Student: The target is a CdiI immunity protein domain-containing protein from an unclassified Variovorax, and the binder is a nanobody.

Target sequence: MTELRYLDFDYSEDTEGHGTFDAMASTTPEKTHEVLAEIEQVLAWAQATFPDGRGALDDCATWDYDLQQTRETPRFDTVTFSLVGTEDFCTALRERFALD

Starting nanobody: QVQLVESGGGSVQAGGSLRLSCVASGDIFDILQYGWFRQAPGKEREGVAALYRLLGIAYYADSVKGRFTVSLDNAKNTVYLQMNSLKPEDTALYYCAATRYVSGDLDDPDDYQYWGQGTQVTVSA

Folding the sequences together gives this model.
Amino acid sequence: MTELRYLDFDYSEDTEGHGTFDAMASTTPEKTHEVLAEIEQVLAWAQATFPDGRGALDDCATWDYDLQQTRETPRFDTVTFSLVGTEDFCTALRERFALD
Amino acid sequence: QVQLVESGGGSVQAGGSLRLSCVASGDIFDILQYGWFRQAPGKEREGVAALYRLLGIAYYADSVKGRFTVSLDNAKNTVYLQMNSLKPEDTALYYCAATRYVSGDLDDPDDYQYWGQGTQVTVSA
Repeated sequence: MTELRYLDFDYSEDTEGHGTFDAMASTTPEKTHEVLAEIEQVLAWAQATFPDGRGALDDCATWDYDLQQTRETPRFDTVTFSLVGTEDFCTALRERFALD
Repeated sequence: QVQLVESGGGSVQAGGSLRLSCVASGDIFDILQYGWFRQAPGKEREGVAALYRLLGIAYYADSVKGRFTVSLDNAKNTVYLQMNSLKPEDTALYYCAATRYVSGDLDDPDDYQYWGQGTQVTVSA
């Protein structure tokens, strides 16, 4: 079980049971790669646990993600990371990373 | 086991370009991050660039931003470092590195598990 240092997810769910985990991290540019490294680890887990499952949930895929990175000022970056998934994916994600 | 073999080093005049290659072989399919490091005589080894394999996002030291580009050819399992607008300060032995554990610190070579033997880059004025 791996604890996340930077990603703190807000959860929402639609009427079909598809869940969305949204995280935003505000960092110095020097620490941005630490946030990206944590995201890479989450994606490695998702790919290994649900191989070939990535894609649009409307196209019967299991999970997908979105990543946005913005340099707000020379001293400030924002990284926004979203995971969306089926009920099975969301349950597995919560268990793997000890999410509530 | 992972082996990394660099090539493409050489001598070039300031303002010139070189492309380094790093061929990865062995149990490489769970590599999460590749990195390029360099070490000049009398200096500590320093991080130059890193690439997150799944995200496809590259990361650069301030001293090389806008001049160097890292990329990966998954079909050939080869990591490239394209070096443009080279300066004498870029003279160093360049190393390819890889890890199965993502690094949060570009400058920390201890986060990388596997290393190449290095290829020399010399930039003359």

How do they fit together?

Tutor: The structures here are modelled, so every effect on binding is a prediction, not a measurement. Numbering runs sequentially along each chain, without an antibody scheme.

The nanobody sits against a target helix. In its CDR2 loop, Tyr52, Leu54, Leu55 and Ile57 cover a patch that includes target Leu36, Ala37 and Leu43, while the backbone of residues 53 to 55 hydrogen-bonds to target Glu40. Leu32 from CDR1 and Val102 from CDR3 rest on the same helix. This is our first working design, and all edits are to the nanobody.

Student: Is p.Tyr52Thr/p.Ser103Tyr/p.Leu106Gly bad news for binding?

Tutor: Tyr52 hydrogen-bonds to the backbone of target His33 and lies against Leu36, Ala37 and Glu40. Ser103 grazes target His33 and Ala37, and Leu106 grazes His33. The prediction is very bad news. No reliable pose emerges, possibly because threonine cannot cover what the ring does, though the other edits may contribute.

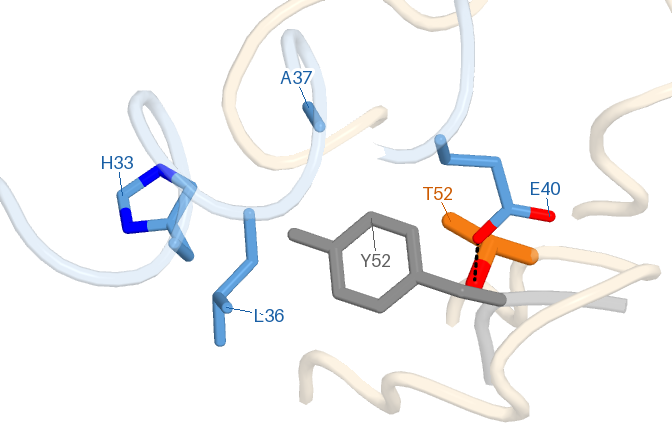
The p.Tyr52Thr site, old side chain gray and new orange, with target His33, Leu36, Ala37 and Glu40 in blue. The close-ups each come from a single predicted structure, whose polar contacts are dashed; only those that persist from model to model count as bonds in the text.

Student: Good or bad for binding: p.Leu32Gly/p.Ile57Met/p.Asp105Phe?

Tutor: Leu32 touches target Glu40 and Ala44, Ile57 touches target Leu36, and Asp105 just reaches target His33. Very bad, by prediction. The nanobody has no convincing placement. Glycine removes a packing side chain and loosens the backbone, which could be part of the cause.

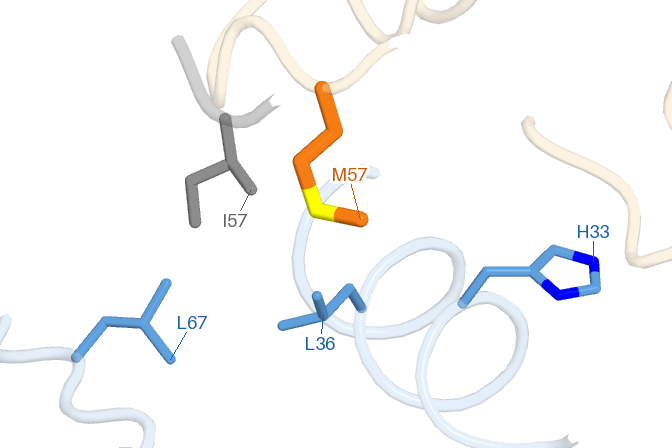
The p.Ile57Met edit with target His33, Leu36 and Leu67.

Student: Would I regret ordering p.Leu32Met/p.Tyr52Asn/p.Val102Ile?

Tutor: Leu32 and Tyr52 lie along the helix as described, and Val102 meets target Ala37 and Gln41. Probably, since predicted binding gets far worse. The pose is uncertain, and losing the aromatic ring is again a plausible but unisolated cause.

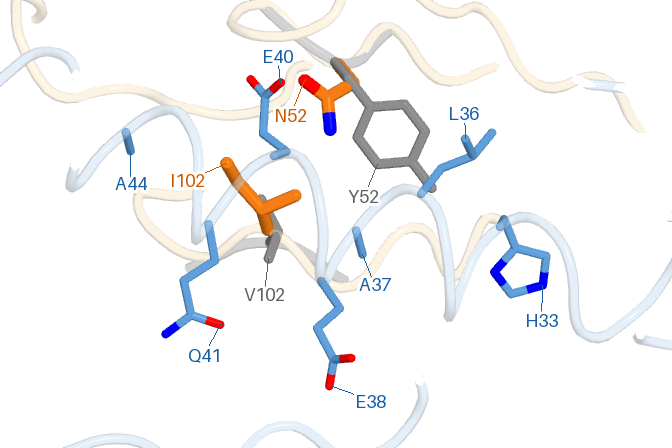
The p.Tyr52Asn/p.Val102Ile edits laid onto the earlier pose, near target Leu36, Ala37, Glu40 and Gln41.

Student: Were the binder to carry p.Gly104Glu, how would it fare?

Tutor: Gly104 makes a backbone hydrogen bond to target His33. The variant is likely on par with the working design, which stays. Glu104 forms a salt bridge with target Arg5 but also lies against the negative Glu34, so attraction and repulsion may cancel.

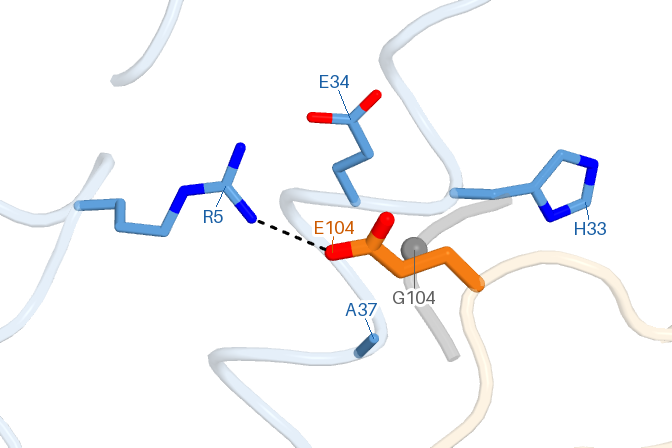
The p.Gly104Glu edit with target Arg5, His33, Glu34 and Ala37.

Student: Is it correct that p.Leu32Val/p.Leu55Arg/p.Tyr59Trp outperforms the working design?

Tutor: Leu55 nestles among target Leu36, Ile39, Glu40, Leu43 and Tyr65. Leu32 meets target Glu40 and Ala44, and Tyr59 leans on target His33. No, it is predicted to underperform badly, with no dependable pose. A charged arginine would seem ill suited to Leu55's largely hydrophobic surroundings.

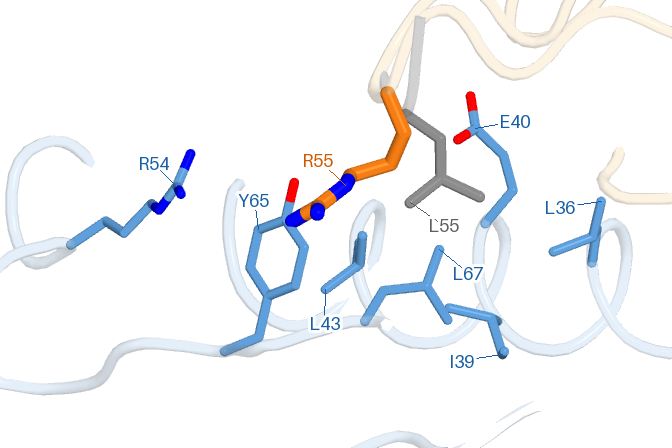
The p.Leu55Arg edit laid onto the earlier pose, among target Leu36, Ile39, Glu40, Leu43 and Tyr65.

Student: Does p.Leu32Tyr/p.Leu54Ser/p.Ser103Asp retain, exceed or fall short of the working design's binding?

Tutor: Leu54 contacts target Glu40, Leu43 and Ala44, overlapping Leu32's patch, while Ser103 only skims the helix. It falls far short in the prediction. Without a trustworthy pose, contacts cannot tell us whether the bulkier tyrosine, the smaller serine or the new charge is responsible.

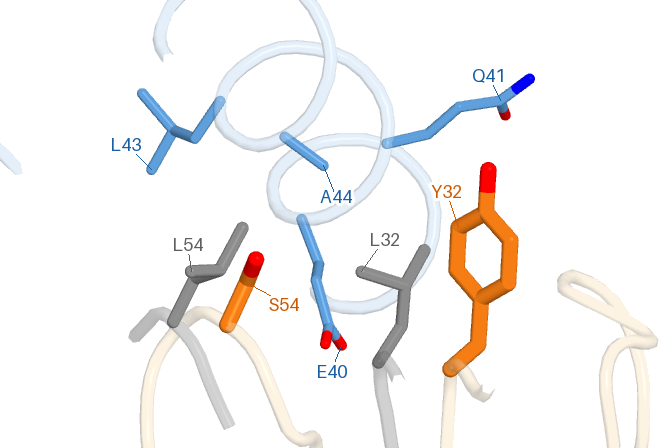
The p.Leu32Tyr/p.Leu54Ser edits with target Glu40, Gln41, Leu43 and Ala44.

Student: Is p.Tyr52Phe bad news?

Tutor: Tyr52 has that hydrogen bond to target His33's backbone, along with its ring contacts. No, it is predicted to be good news, and this becomes the working design. Phe52 loses the bond but sits against target His33, Leu36, Ala37 and Glu40. The site seems to value the ring, and the hydroxyl may cost more to bury than its bond repays.

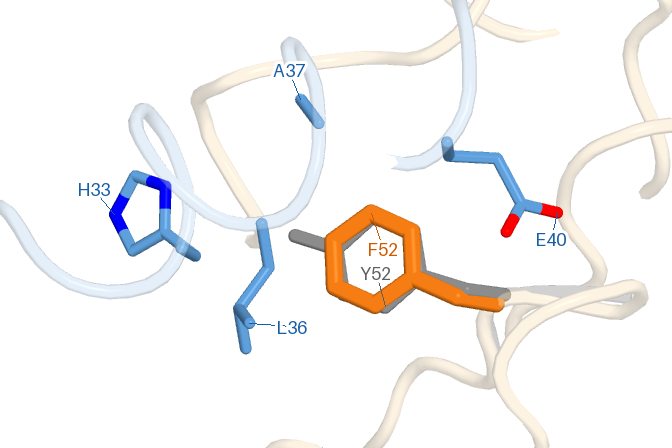
The p.Tyr52Phe edit with target His33, Leu36, Ala37 and Glu40.

Student: Good or bad: p.Leu54Phe/p.Leu55Pro/p.Ser103Arg?

Tutor: Both leucines touch target Leu43 and bond to Glu40 through their backbones, while Ser103 brushes target His33 and Ala37. The computed result is very bad, and no clear pose forms. Proline lacks a backbone NH, so it may disrupt the hold on Glu40.

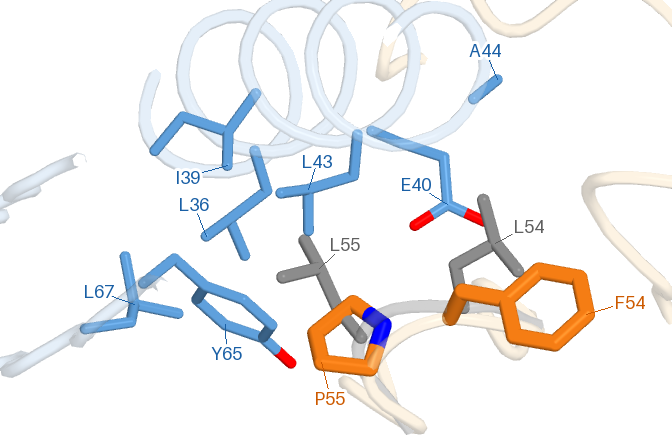
The p.Leu54Phe/p.Leu55Pro edits laid onto the earlier pose, near target Leu36, Glu40, Leu43 and Ala44.

Student: Is p.Leu55Phe/p.Tyr59Ser something I'd regret ordering?

Tutor: Leu55 currently contacts target Leu36, Ile39, Glu40 and Leu43, and Tyr59 contacts target His33. Probably, as binding is expected to worsen. The pose shifts, with Phe55 against target Leu43, Gln47 and Tyr65, and Ser59 hydrogen-bonded to His33. New contacts include a salt bridge from nanobody Lys65 to target Asp77, but residues 53 to 55 lose their backbone bonds to Glu40. The larger ring may push the loop out of place.

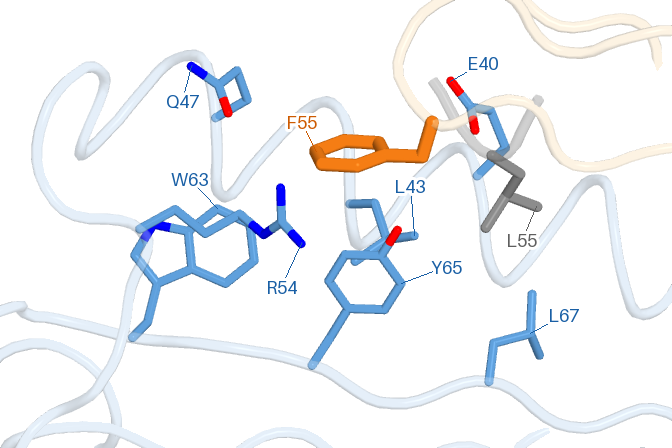
The p.Leu55Phe edit with target Glu40, Leu43, Gln47 and Tyr65.

Student: How would a binder carrying p.Arg53Lys/p.Leu54Thr/p.Val102Pro fare?

Tutor: Arg53 and Leu54 make backbone bonds to target Glu40, and Leu54 also covers Leu43 and Ala44. Val102 touches target Ala37, Glu40 and Gln41. It is predicted to fare far better, and all three edits carry forward.

Thr54 keeps the backbone bond and the Leu43 contact, and adds a side-chain hydrogen bond to Glu40. Lys53 hardly reaches Glu40, and Pro102 rests on Ala37 and Glu40. Phe52's packing and Gly104's bond to target His33 disappear. The new hydroxyl bond and a stiffer CDR3 could explain the gain, but no edit is tested alone.

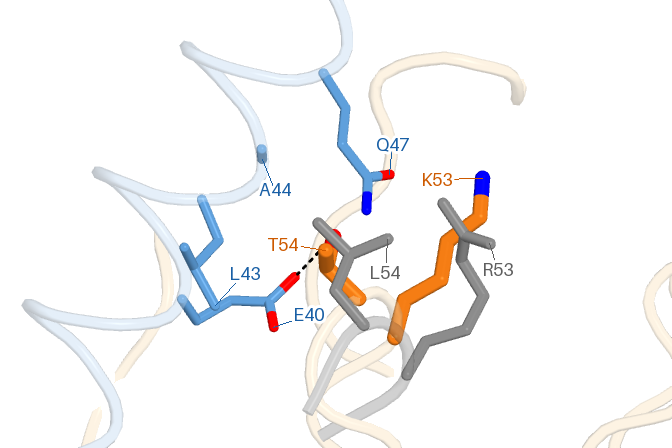
The p.Arg53Lys/p.Leu54Thr edits with target Glu40, Leu43, Ala44 and Gln47.

Student: Is it correct to say p.Leu55Asn/p.Ser103Gly outperforms this working design?

Tutor: Leu55 still lies among target Leu36, Ile39, Glu40 and Leu43, and Ser103 grazes target Ala37. No, its modelled binding is far worse, with no settled pose. Polar asparagine probably suits that oily patch poorly, though glycine may also loosen CDR3.

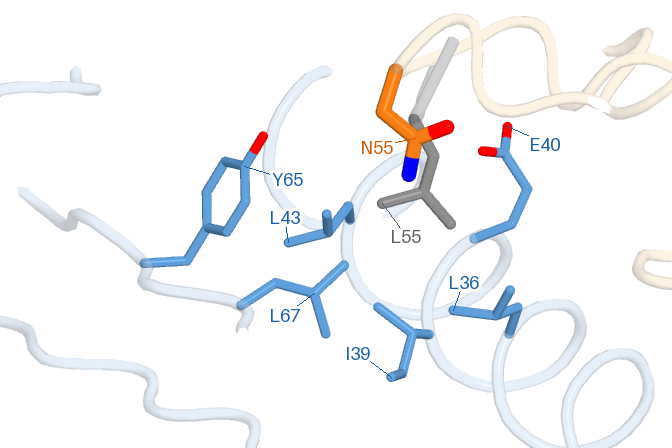
The p.Leu55Asn edit laid onto the earlier pose, among target Leu36, Ile39, Glu40 and Leu43.

Student: Does p.Arg100Glu retain, exceed or fall short of the current binding?

Tutor: Arg100 has no lasting contact with the target. Predicted binding is retained, and the working design stays. Glu100 has no such contact either, which probably explains why reversing the charge matters so little.

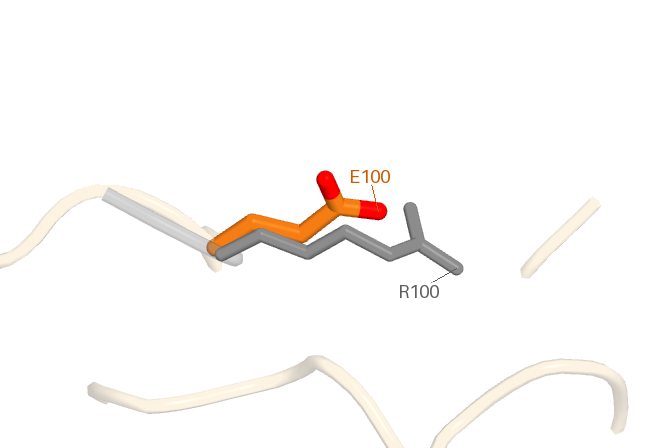
The p.Arg100Glu edit, with no target residue near enough to draw.

Student: Would p.Ser103Asp/p.Asp111Glu be bad news?

Tutor: Ser103 skims target Ala37, and Asp111 makes no consistent contact. The prediction is neither good nor bad, so neither edit is kept. Asp103 only brushes target Glu34 and Ala37, Glu111 stays unengaged, and Pro102 trades its contact with target Glu40 for a backbone bond to Gln41. Both edited sites seem peripheral.

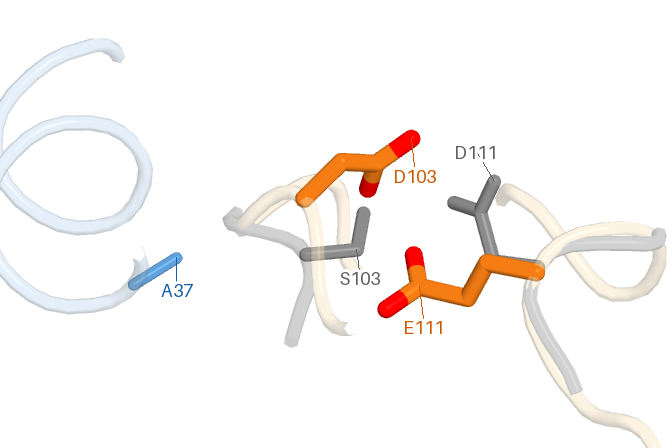
The p.Ser103Asp/p.Asp111Glu edits with target Ala37.

Student: Good or bad for binding: p.Ile57Asp/p.Pro102Ile?

Tutor: Ile57 leans on target Leu36, and Pro102 on target Ala37 and Glu40. Very bad, in the prediction. The nanobody cannot be placed with confidence. A charge beside Leu36 may be costly, as may losing proline's rigidity.

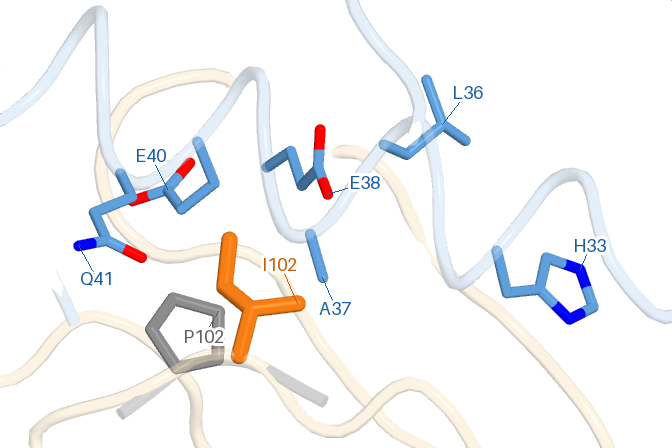
The p.Pro102Ile edit laid onto the earlier pose, near target Ala37, Glu40 and Gln41.

Student: Would I regret ordering p.Ala58Gly/p.Thr99Ser?

Tutor: Neither old residue steadily touches the target. Not really, as expected binding is about the same, and the working design stands. The new residues also stay off the target. Leu32 loses its contact with target Glu40, apparently at little cost.

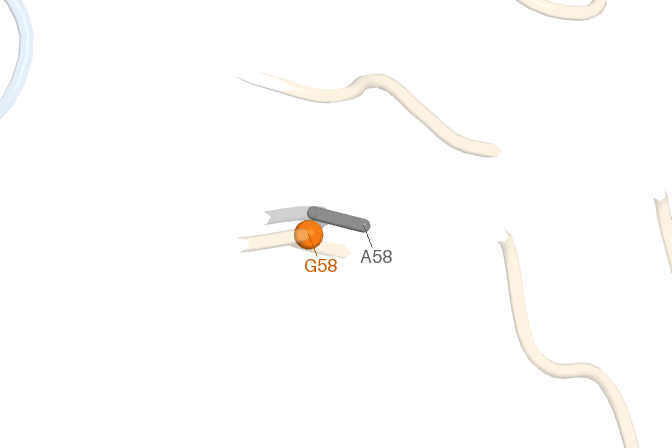
The p.Ala58Gly edit, with no target residue close enough to show.

Student: Were it to carry p.Tyr101Arg/p.Ser103Asp, how would it do?

Tutor: Tyr101 has no persistent target contact, and Ser103 just reaches target Ala37. It is predicted to do better, and becomes the working design. Neither new residue holds the target directly. Instead, Phe52 regains target His33, and nanobody Asp105 hydrogen-bonds to it, despite nearing the negative Glu34. Leu32 leaves target Ala44, and Pro102 leaves Ala37 and Glu40.

CDR3 may settle differently, but the contacts give no clear explanation. Asp103 brings no predicted gain alongside Glu111, which hints at Arg101 or the combination.

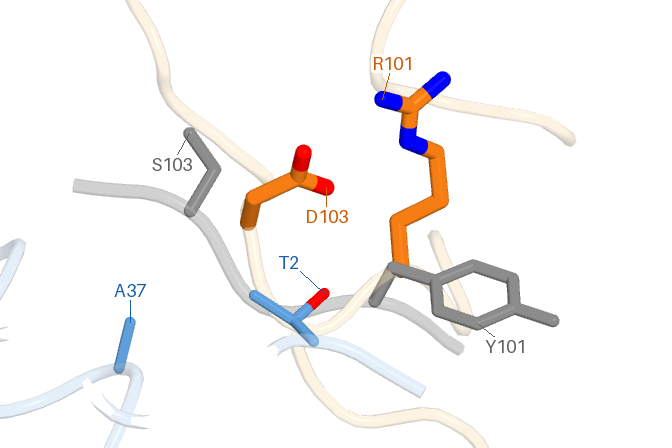
The p.Tyr101Arg/p.Ser103Asp edits with target Thr2 and Ala37.

Student: Is it correct that p.Phe29Pro/p.Ile57Leu/p.Asp105Gly outperforms that design?

Tutor: Phe29 touches target Ala48, Ile57 touches target Leu36, and Asp105 bonds to and rests on target His33. No, it is predicted to underperform. Leu57 keeps Leu36, but Pro29 loses contact and Gly105 scarcely reaches His33. Those losses at either end of the helix are the likelier cause.

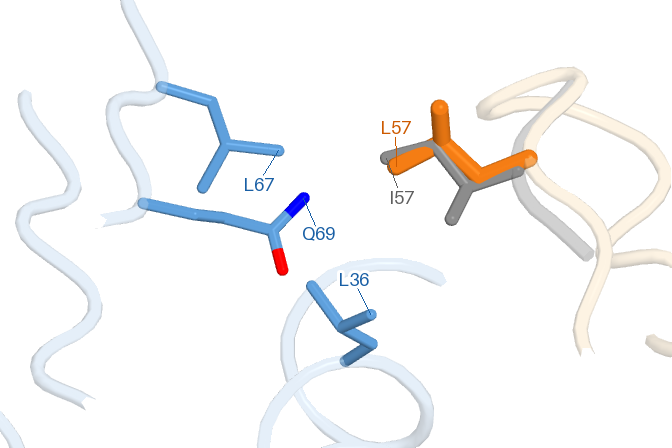
The p.Ile57Leu edit with target Leu36, Leu67 and Gln69.

Student: Does p.Gln33Leu/p.Tyr59Leu/p.Pro102Val match, exceed or fall short of the working design?

Tutor: Nanobody Gln33 grazes target Ala37, Tyr59 lies on target His33, and Pro102 now meets target Gln41. Its predicted binding falls short. Leu33 makes no stable contact, Leu59 keeps His33, and Val102 touches Ala37 and Gln41. Target His33 gains nanobody Leu106 but loses Phe52's packing and Asp105's hydrogen bond, perhaps a poor exchange.

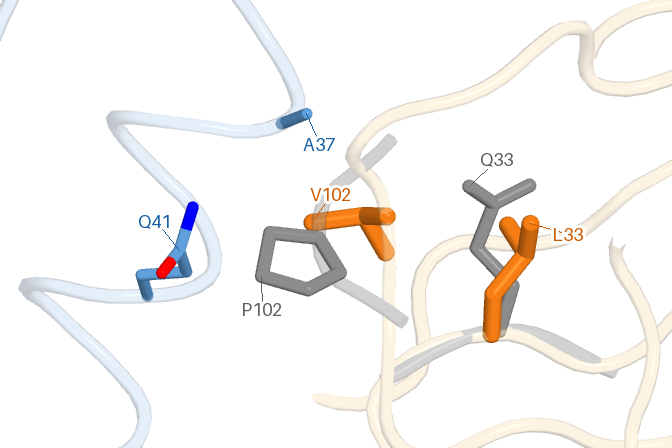
The p.Gln33Leu/p.Pro102Val edits with target Ala37 and Gln41, the old binder laid onto the new pose.

Student: Which design comes out best overall?

Tutor: The one carrying p.Tyr52Phe/p.Arg53Lys/p.Leu54Thr/p.Tyr101Arg/p.Val102Pro/p.Ser103Asp. It is predicted to bind far better than the start, with a confidently modelled interface.

Its sequence: QVQLVESGGGSVQAGGSLRLSCVASGDIFDILQYGWFRQAPGKEREGVAALFKTLGIAYYADSVKGRFTVSLDNAKNTVYLQMNSLKPEDTALYYCAATRRPDGDLDDPDDYQYWGQGTQVTVSA

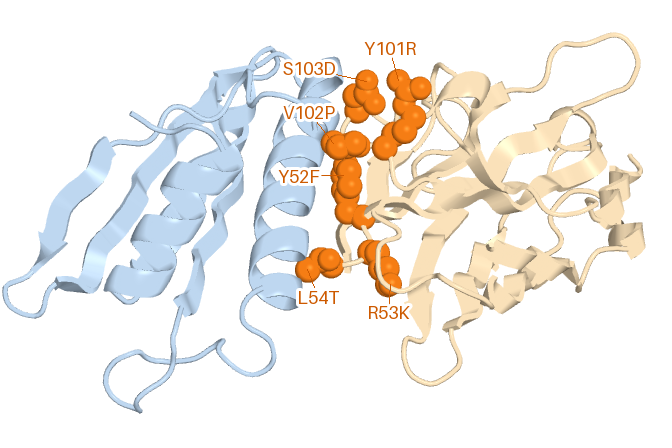
The whole final complex, target pale blue and nanobody pale orange, with side chains that differ from the start as orange spheres.

Student: So what does this target want from a binder?

Tutor: The predictions favor a CDR2 that covers the helix's hydrophobic face while hydrogen-bonding to target Glu40. That means phenylalanine at 52 over target Leu36 and Ala37, leucine at 55 among Leu36, Ile39 and Leu43, and an aliphatic residue at 57. Threonine at 54 offers Glu40 both backbone and hydroxyl, though its predicted benefit comes together with Lys53 and Pro102.

Around that core, the favored design holds target His33 with Phe52, Tyr59 and Asp105, and sets Leu32, Pro102 and Phe29 against target Glu40, Gln41 and Ala48, respectively. Arg101 with Asp103 seems to help indirectly, while positions 58, 99, 100, 104 and 111 tolerate the edits tried.

The warnings all come from combined edits, but the predictions argue against small polar residues at 52, charged, polar, aromatic or proline replacements at 55, a negative charge at 57, and replacing Leu32.